Scientist: The starting design is a nanobody: QLQLVESGGGLVQAGGSMRLSCAASGSVSGYIMGWHRQAPGKQRELVAAIYDGSTYYDDSVKGRFTISRDNTKNTVYLQMNSLKVEDTAVYYCARTSFSGSRAKTYWGQGTQVTVSS

Its target is the Muribaculaceae UPF0102 protein C5O25_11170: MATHNDIGQWGENIAREYIASKGYAIVETNARIGKKEIDIVAMHHSRIVFIEVKTRTNSDFDPLDAIDTKKIRNLTRAAEAYVRSRNIPHEVQFDIIIVSGTPHSDHTVTHYPDAFMAPLTTH

Predicted structure:
Amino acid sequence: MATHNDIGQWGENIAREYIASKGYAIVETNARIGKKEIDIVAMHHSRIVFIEVKTRTNSDFDPLDAIDTKKIRNLTRAAEAYVRSRNIPHEVQFDIIIVSGTPHSDHTVTHYPDAFMAPLTTH
Amino acid sequence: QLQLVESGGGLVQAGGSMRLSCAASGSVSGYIMGWHRQAPGKQRELVAAIYDGSTYYDDSVKGRFTISRDNTKNTVYLQMNSLKVEDTAVYYCARTSFSGSRAKTYWGQGTQVTVSS
């Protein structure tokens, strides 16, 4: 039976293969900027794309979870720091990939390109 | 408990139009709202999604379908134009949220769309 880390790594492996098959050029995986880690950084259509990988398994966790605006803000700030530190001239895009299943079963991939916009508080 | 209720499905001739509605018992803003469909013998597939001002469409429906939402009414819509027999499926509304590296999706009951030649 897969552990939490094994499921996460399995999901990331599937997501990397998926986005490559869609013509994304992977720049970096598990990119660190400060204390944050970005699962996949890629190029697509002249944009730099920051990709978060999520797994969707047989879940029993509380359904009252909501999208945390603080997490979105933190992700966009990490992306801005990444872009600034590397002098990247490209427009930014955020994608979410959901890998459904388990390492021992069939899986499906759901891809949400351009899932989030940068906050309007700054450029 | 979040509830999603689809409506607007039915029988339509090929080339016709139909609008699906999804009424949510909670917020639709700040979530990934989507329409999925499942034809007999196929896996459920994402058709369209709307999230933070962005939209996504599967290539098979791009240019024909439009997703939109009304945050004040907690309602999501799918406008379907130029319908084809291949669009025949049960259409499900979905709301997706995240907890860490995991995703949770709430599904509606589905509404049947049948496109006749």

Numbering each chain sequentially, how does the binder sit?

Colleague: Every structure and binding outcome here is computed rather than measured. The binder's CDR3 loop pairs backbone to backbone with a target strand at Thr55. CDR2 covers target residues Tyr112 to Phe116, while CDR1 reaches target Ile67 and Tyr112.

Scientist: Choose one label for K104E with Y106V: beneficial, detrimental or neutral.

Colleague: Strongly detrimental, by prediction. In CDR3, Lys104 grazes target Pro63, and Tyr106 hydrogen-bonds to that proline's backbone. Valine's side chain cannot make this bond, and glutamate reverses a charge, but the variant has no reliable placement to show which matters.

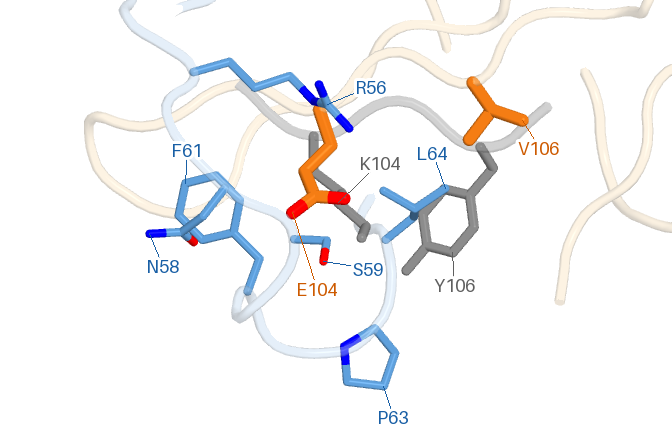
K104E and Y106V near target Pro63 and Leu64, with old side chains gray, new ones orange and target residues blue. Each close-up shows one of several predicted models, with close polar atoms joined by dashes; some don't hold up in repeat predictions, and the text doesn't count them.

Scientist: Is Y51G with S97F bad news for binding?

Colleague: Yes, predicted binding suffers badly. Tyr51 in CDR2 lies against target Tyr112 through Ala115 and hydrogen-bonds to Pro113's backbone; Ser97 in CDR3 only brushes target Asp65 and Ile67. The new arrangement is uncertain, but glycine plausibly leaves a gap.

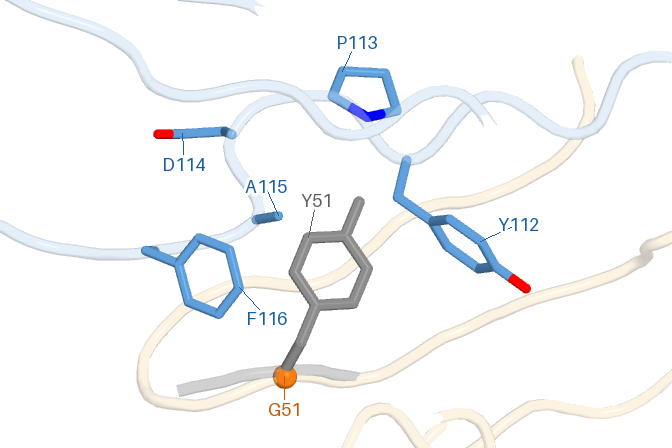
Y51G overlaid on the earlier pose, beside target Tyr112 through Phe116.

Scientist: True or false: G30M with Y51R makes a weaker binder.

Colleague: True, it is predicted to be weaker. Gly30 in CDR1 has no stable partner, while arginine replaces binder Tyr51's well-packed ring with a flexible, charged chain. That may be the cost, though no dependable pose emerges.

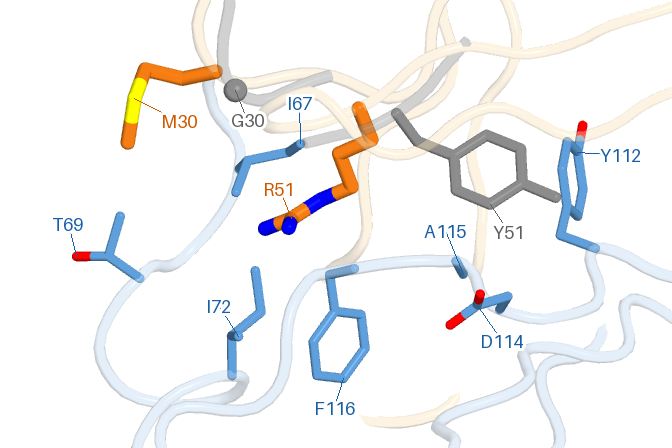
G30M and Y51R with target Ile67, Ile72 and Phe116.

Scientist: Which label fits Y56F with F98S?

Colleague: Detrimental, with a large predicted loss. Tyr56 in CDR2 rests on target Pro113, and Phe98 in CDR3 on target Lys54, Ile96 and Ile98. The variant's placement is unclear, but small, polar serine probably covers that largely hydrophobic patch poorly.

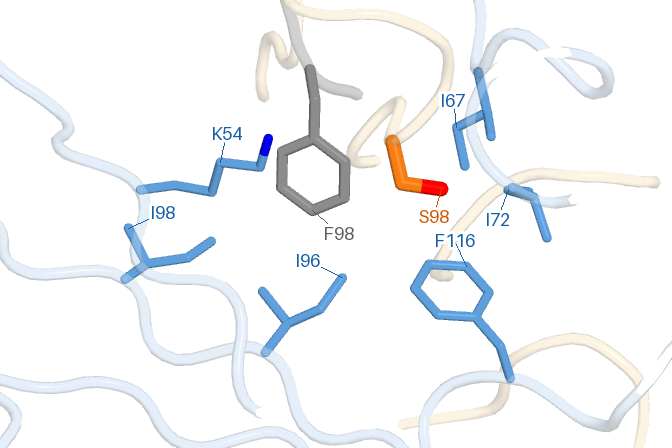
F98S overlaid on the earlier pose, near target Lys54, Ile96 and Ile98.

Scientist: Does R102P with T105I hurt?

Colleague: Yes, modelled binding falls sharply. These CDR3 residues hydrogen-bond to the target, Arg102 to Thr57 and Thr105 to Arg56. Neither new side chain can do so, and proline may distort the loop, although no trustworthy structure confirms it.

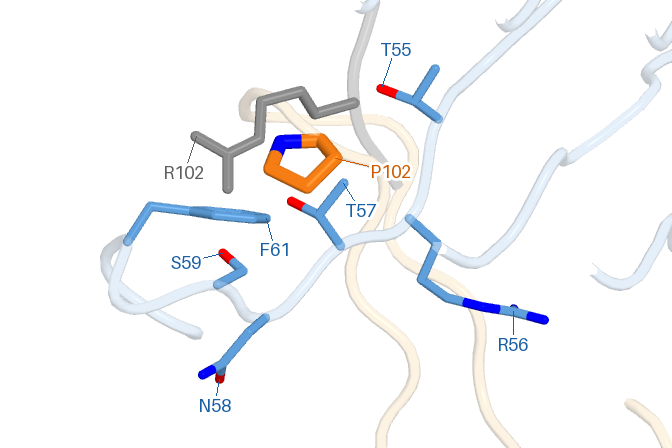
R102P overlaid on the earlier pose, near target Thr55 through Ser59.

Scientist: True or false: Y56E with F98R weakens binding.

Colleague: True, it is computed to be far weaker, with no settled pose. The binder rings covering target Pro113, Ile96 and Ile98 give way to charges, which presumably suit those nonpolar surfaces badly.

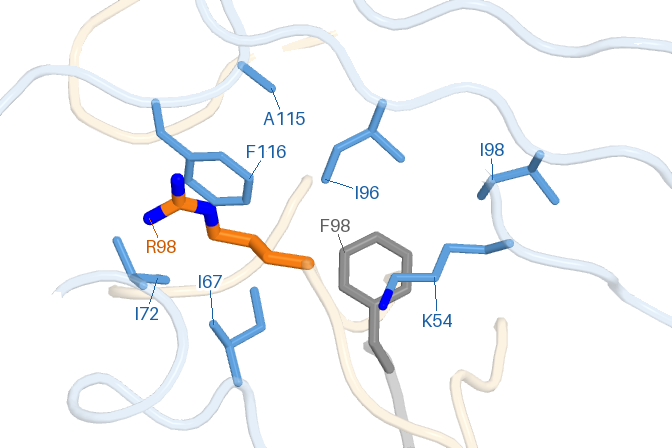
F98R overlaid on the earlier pose, near target Lys54, Ile96 and Ile98.

Scientist: Is G30L with Y31R beneficial, detrimental or neutral?

Colleague: Neutral in the prediction, so neither is kept. In CDR1, Tyr31's packing on target Ile67 gives way to glancing contacts from Leu30 and Arg31. Binder Arg102 gains packing against target Phe61, perhaps compensating.

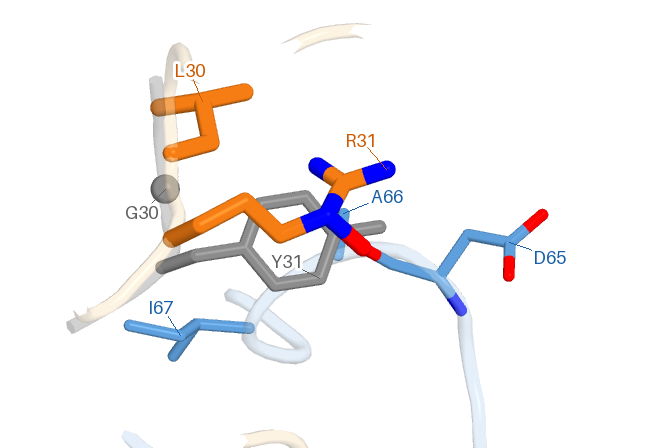
G30L and Y31R beside target Asp65, Ala66 and Ile67.

Scientist: Is I32W with S101Q bad news?

Colleague: Yes, expected binding drops steeply. Ile32 in CDR1 sits against target Tyr112, and Ser101 in CDR3 pairs with target Thr55 through their backbones. Larger side chains may crowd either site, but the new geometry is unresolved.

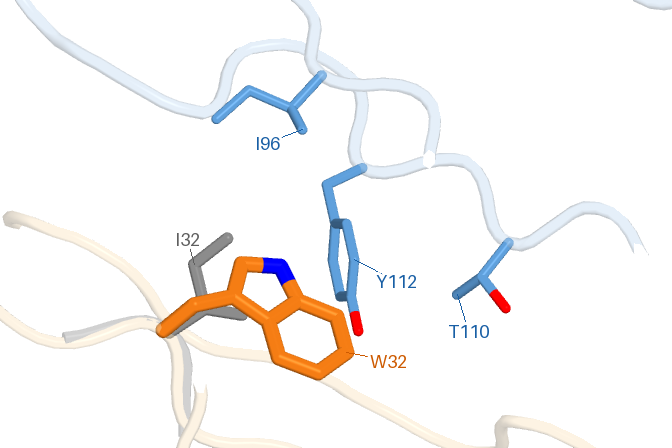
I32W overlaid on the earlier pose, near target Ile96, Thr110 and Tyr112.

Scientist: True or false: F98Y with T105A makes a weaker binder.

Colleague: False; predicted binding barely shifts, and the start remains the best design so far. The pose changes, however. Binder Tyr98 now meets target Tyr18, His107 and Val109, hydrogen-bonding to the histidine, while binder Ala105 loses the bond to target Arg56. This doesn't show that tyrosine fits the original site.

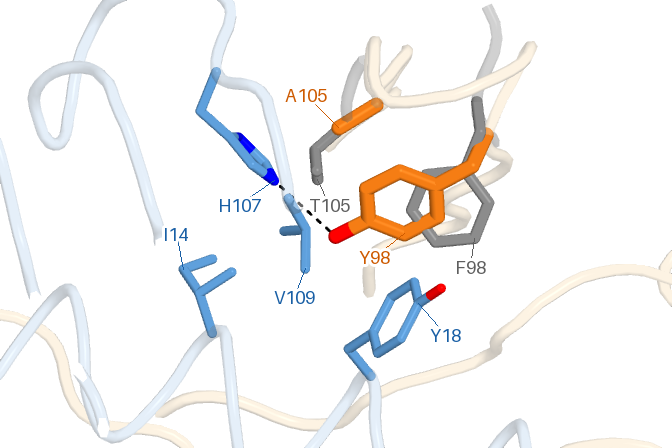
F98Y and T105A near target Tyr18, His107 and Val109, with the old binder overlaid on the new pose.

Scientist: Your label for S101Y with R102T?

Colleague: Heavily detrimental, as modelled. Binder Ser101 and Arg102 hydrogen-bond to target Thr55 and Thr57, respectively. A bulky ring beside a branched threonine might disturb the strand pairing, though the variant cannot be placed reliably.

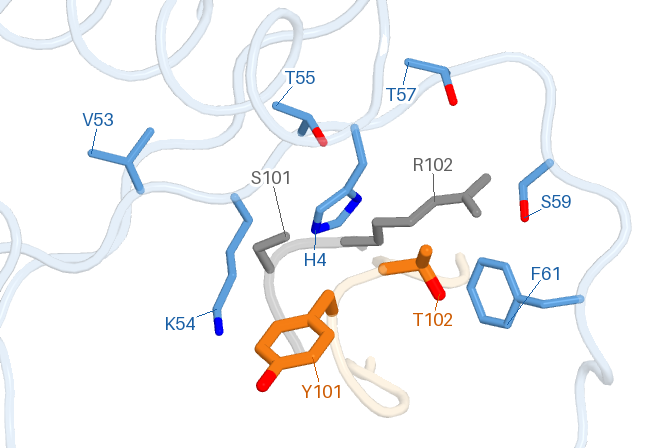
S101Y and R102T overlaid on the earlier pose, near target Thr55 and Thr57.

Scientist: Does binding suffer with A103L and K104W?

Colleague: Yes, greatly, the prediction says. Ala103 in CDR3 pairs with target Thr55's backbone and tucks against Ile98, while binder Lys104 skims target Pro63. There may be little room for added bulk, but without a firm pose that is conjecture.

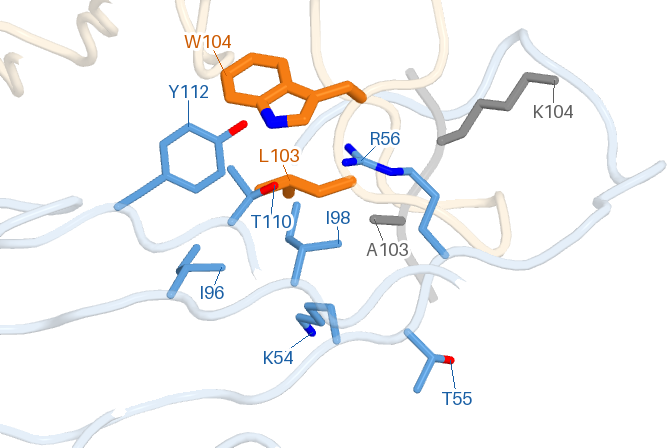
A103L and K104W overlaid on the earlier pose, near target Thr55 and Ile98.

Scientist: True or false: Y51F with R102I weakens binding.

Colleague: False, predicted binding is far stronger, making this the best design so far. Lacking the hydroxyl, binder Phe51 gives up the bond to target Pro113 and settles against hydrophobic Ile67, Ile72 and Phe116. Binder Ile102 trades a hydrogen bond for packing on target Thr57. Target Ile67 also gains a backbone bond with binder Gly30 and packing from Ile32 and Phe98. That cluster may explain the gain, though neither edit is isolated.

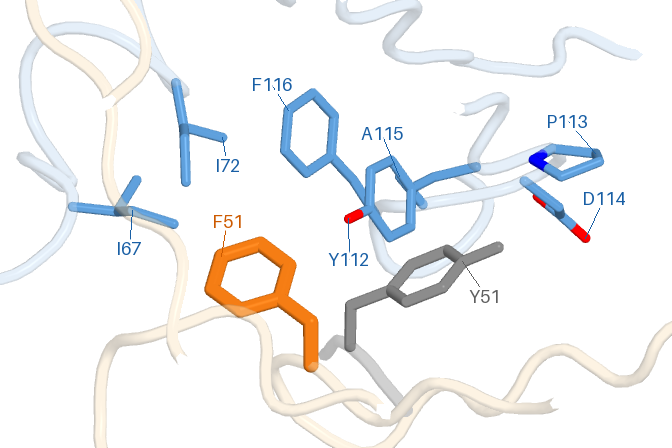
Y51F among target Ile67, Ile72, Pro113 and Phe116.

Scientist: Choose a label for S54R with I102R.

Colleague: Beneficial, by prediction, and both carry forward. In CDR2, Ser54 hardly reaches the target's Asp114 to Met117 loop. The longer, positive Arg54 forms a salt bridge with target Asp114, hydrogen-bonds to its backbone and lies along Phe116 and Met117. Restored binder Arg102 pairs with target Asp62, while binder Lys104 loses packing on target Thr57. Both new charge pairs plausibly help.

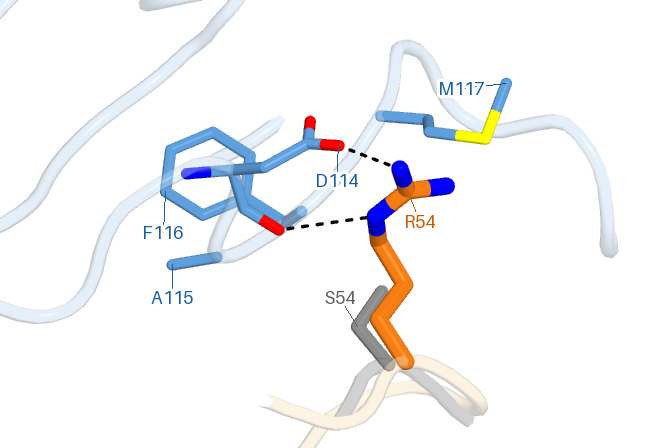
S54R beside target Asp114, Phe116 and Met117.

Scientist: Is F51Y with Y106I bad news?

Colleague: Yes, computed binding is far worse than for the best design so far. Binder Tyr51 returns to target Pro113's backbone, leaving Ile67 and Ile72, and binder Ile106 loses a faint contact with target Pro63. Binder Phe98 gains target Ile98, but CDR3 loses polar links to target Asp60, Asp65 and Lys71. The hydroxyl may favor a poorer seating.

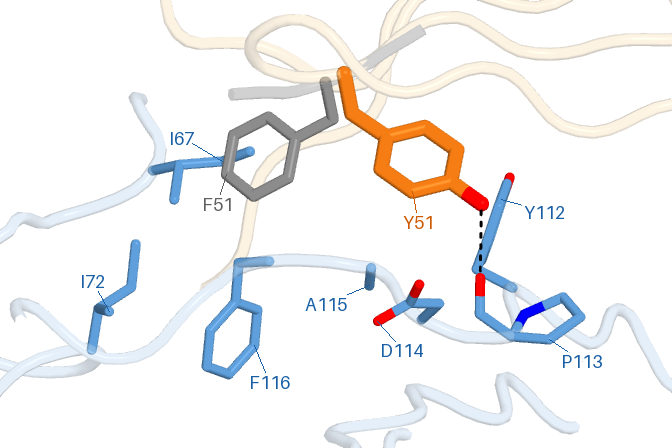
F51Y among target Ile67, Ile72, Tyr112 and Pro113.

Scientist: True or false: G30Y with T105N makes a weaker binder.

Colleague: True, much weaker in the prediction. Binder Gly30 bonds to target Ile67's backbone, and binder Thr105 both bonds to and leans on target Arg56. Tyrosine may hinder that close approach, or asparagine may pack poorly; the pose is too uncertain to say.

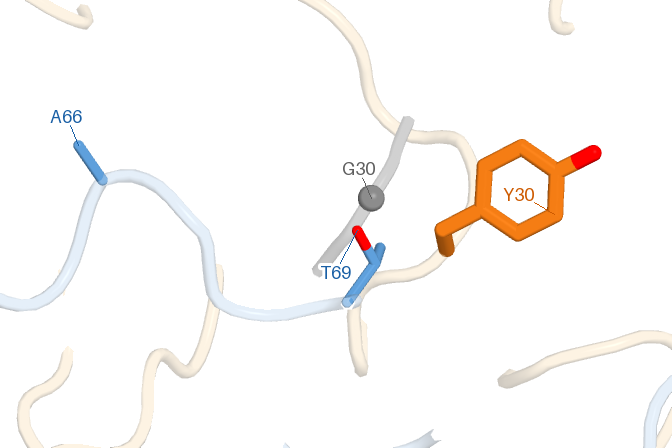
G30Y near target Ala66 and Thr69.

Scientist: And D52Y with T105I: beneficial, detrimental or neutral?

Colleague: Beneficial, as modelled, and both are kept. In CDR2, Asp52 only skims target Ala115 through Met117, whereas Tyr52 rests on Thr69 in a target helix. Binder Ile105 still contacts target Arg56, bonding through its backbone, and extends nonpolar packing to Ile98 and Thr110. Binder His36 and Thr96 gain hydrogen bonds to target Tyr112, though binder Leu46 leaves target Thr110. The earlier round with T105I may therefore have suffered from its proline or its different surroundings.

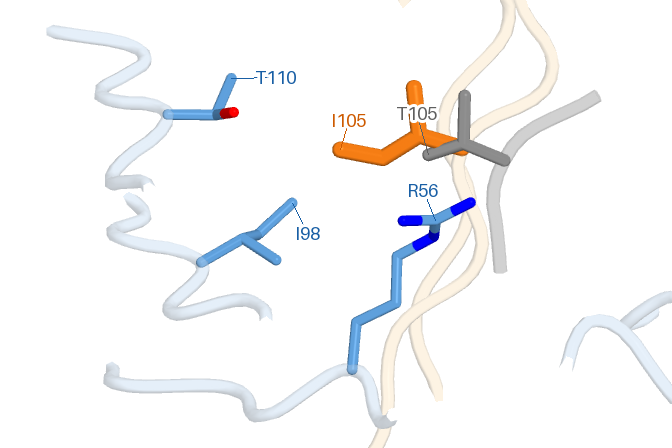
T105I beside target Arg56, Ile98 and Thr110.

Scientist: Which design ranks highest overall?

Colleague: The one carrying Y51F, D52Y, S54R and T105I, with a confidently modelled interface and far better predicted binding than the start: QLQLVESGGGLVQAGGSMRLSCAASGSVSGYIMGWHRQAPGKQRELVAAIFYGRTYYDDSVKGRFTISRDNTKNTVYLQMNSLKVEDTAVYYCARTSFSGSRAKIYWGQGTQVTVSS

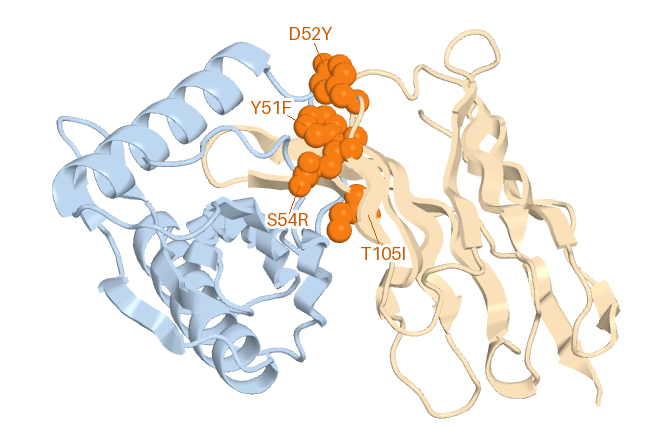
The final complex, target pale blue and binder pale orange, with side chains that differ from the start as orange spheres.

Scientist: So what does this target want from a binder?

Colleague: The edits come in pairs, so individual preferences are inferred. The predictions favor hydrophobic binder side chains at the core: Phe51 against target Ile67, Ile72 and Phe116, Phe98 against Ile67 and Ile96, and Ile105 against Ile98. Around them, they favor a ring at binder position 52 and arginines at 54 and 102, facing target Asp114 and Asp62.

They also favor keeping binder Gly30, Ser101 and Ala103, small residues whose backbones bond to the target's. They lean against tyrosine, glycine or arginine at binder position 51, serine or arginine at 98, tryptophan at 32, and proline or added bulk where CDR3 pairs with the target strand.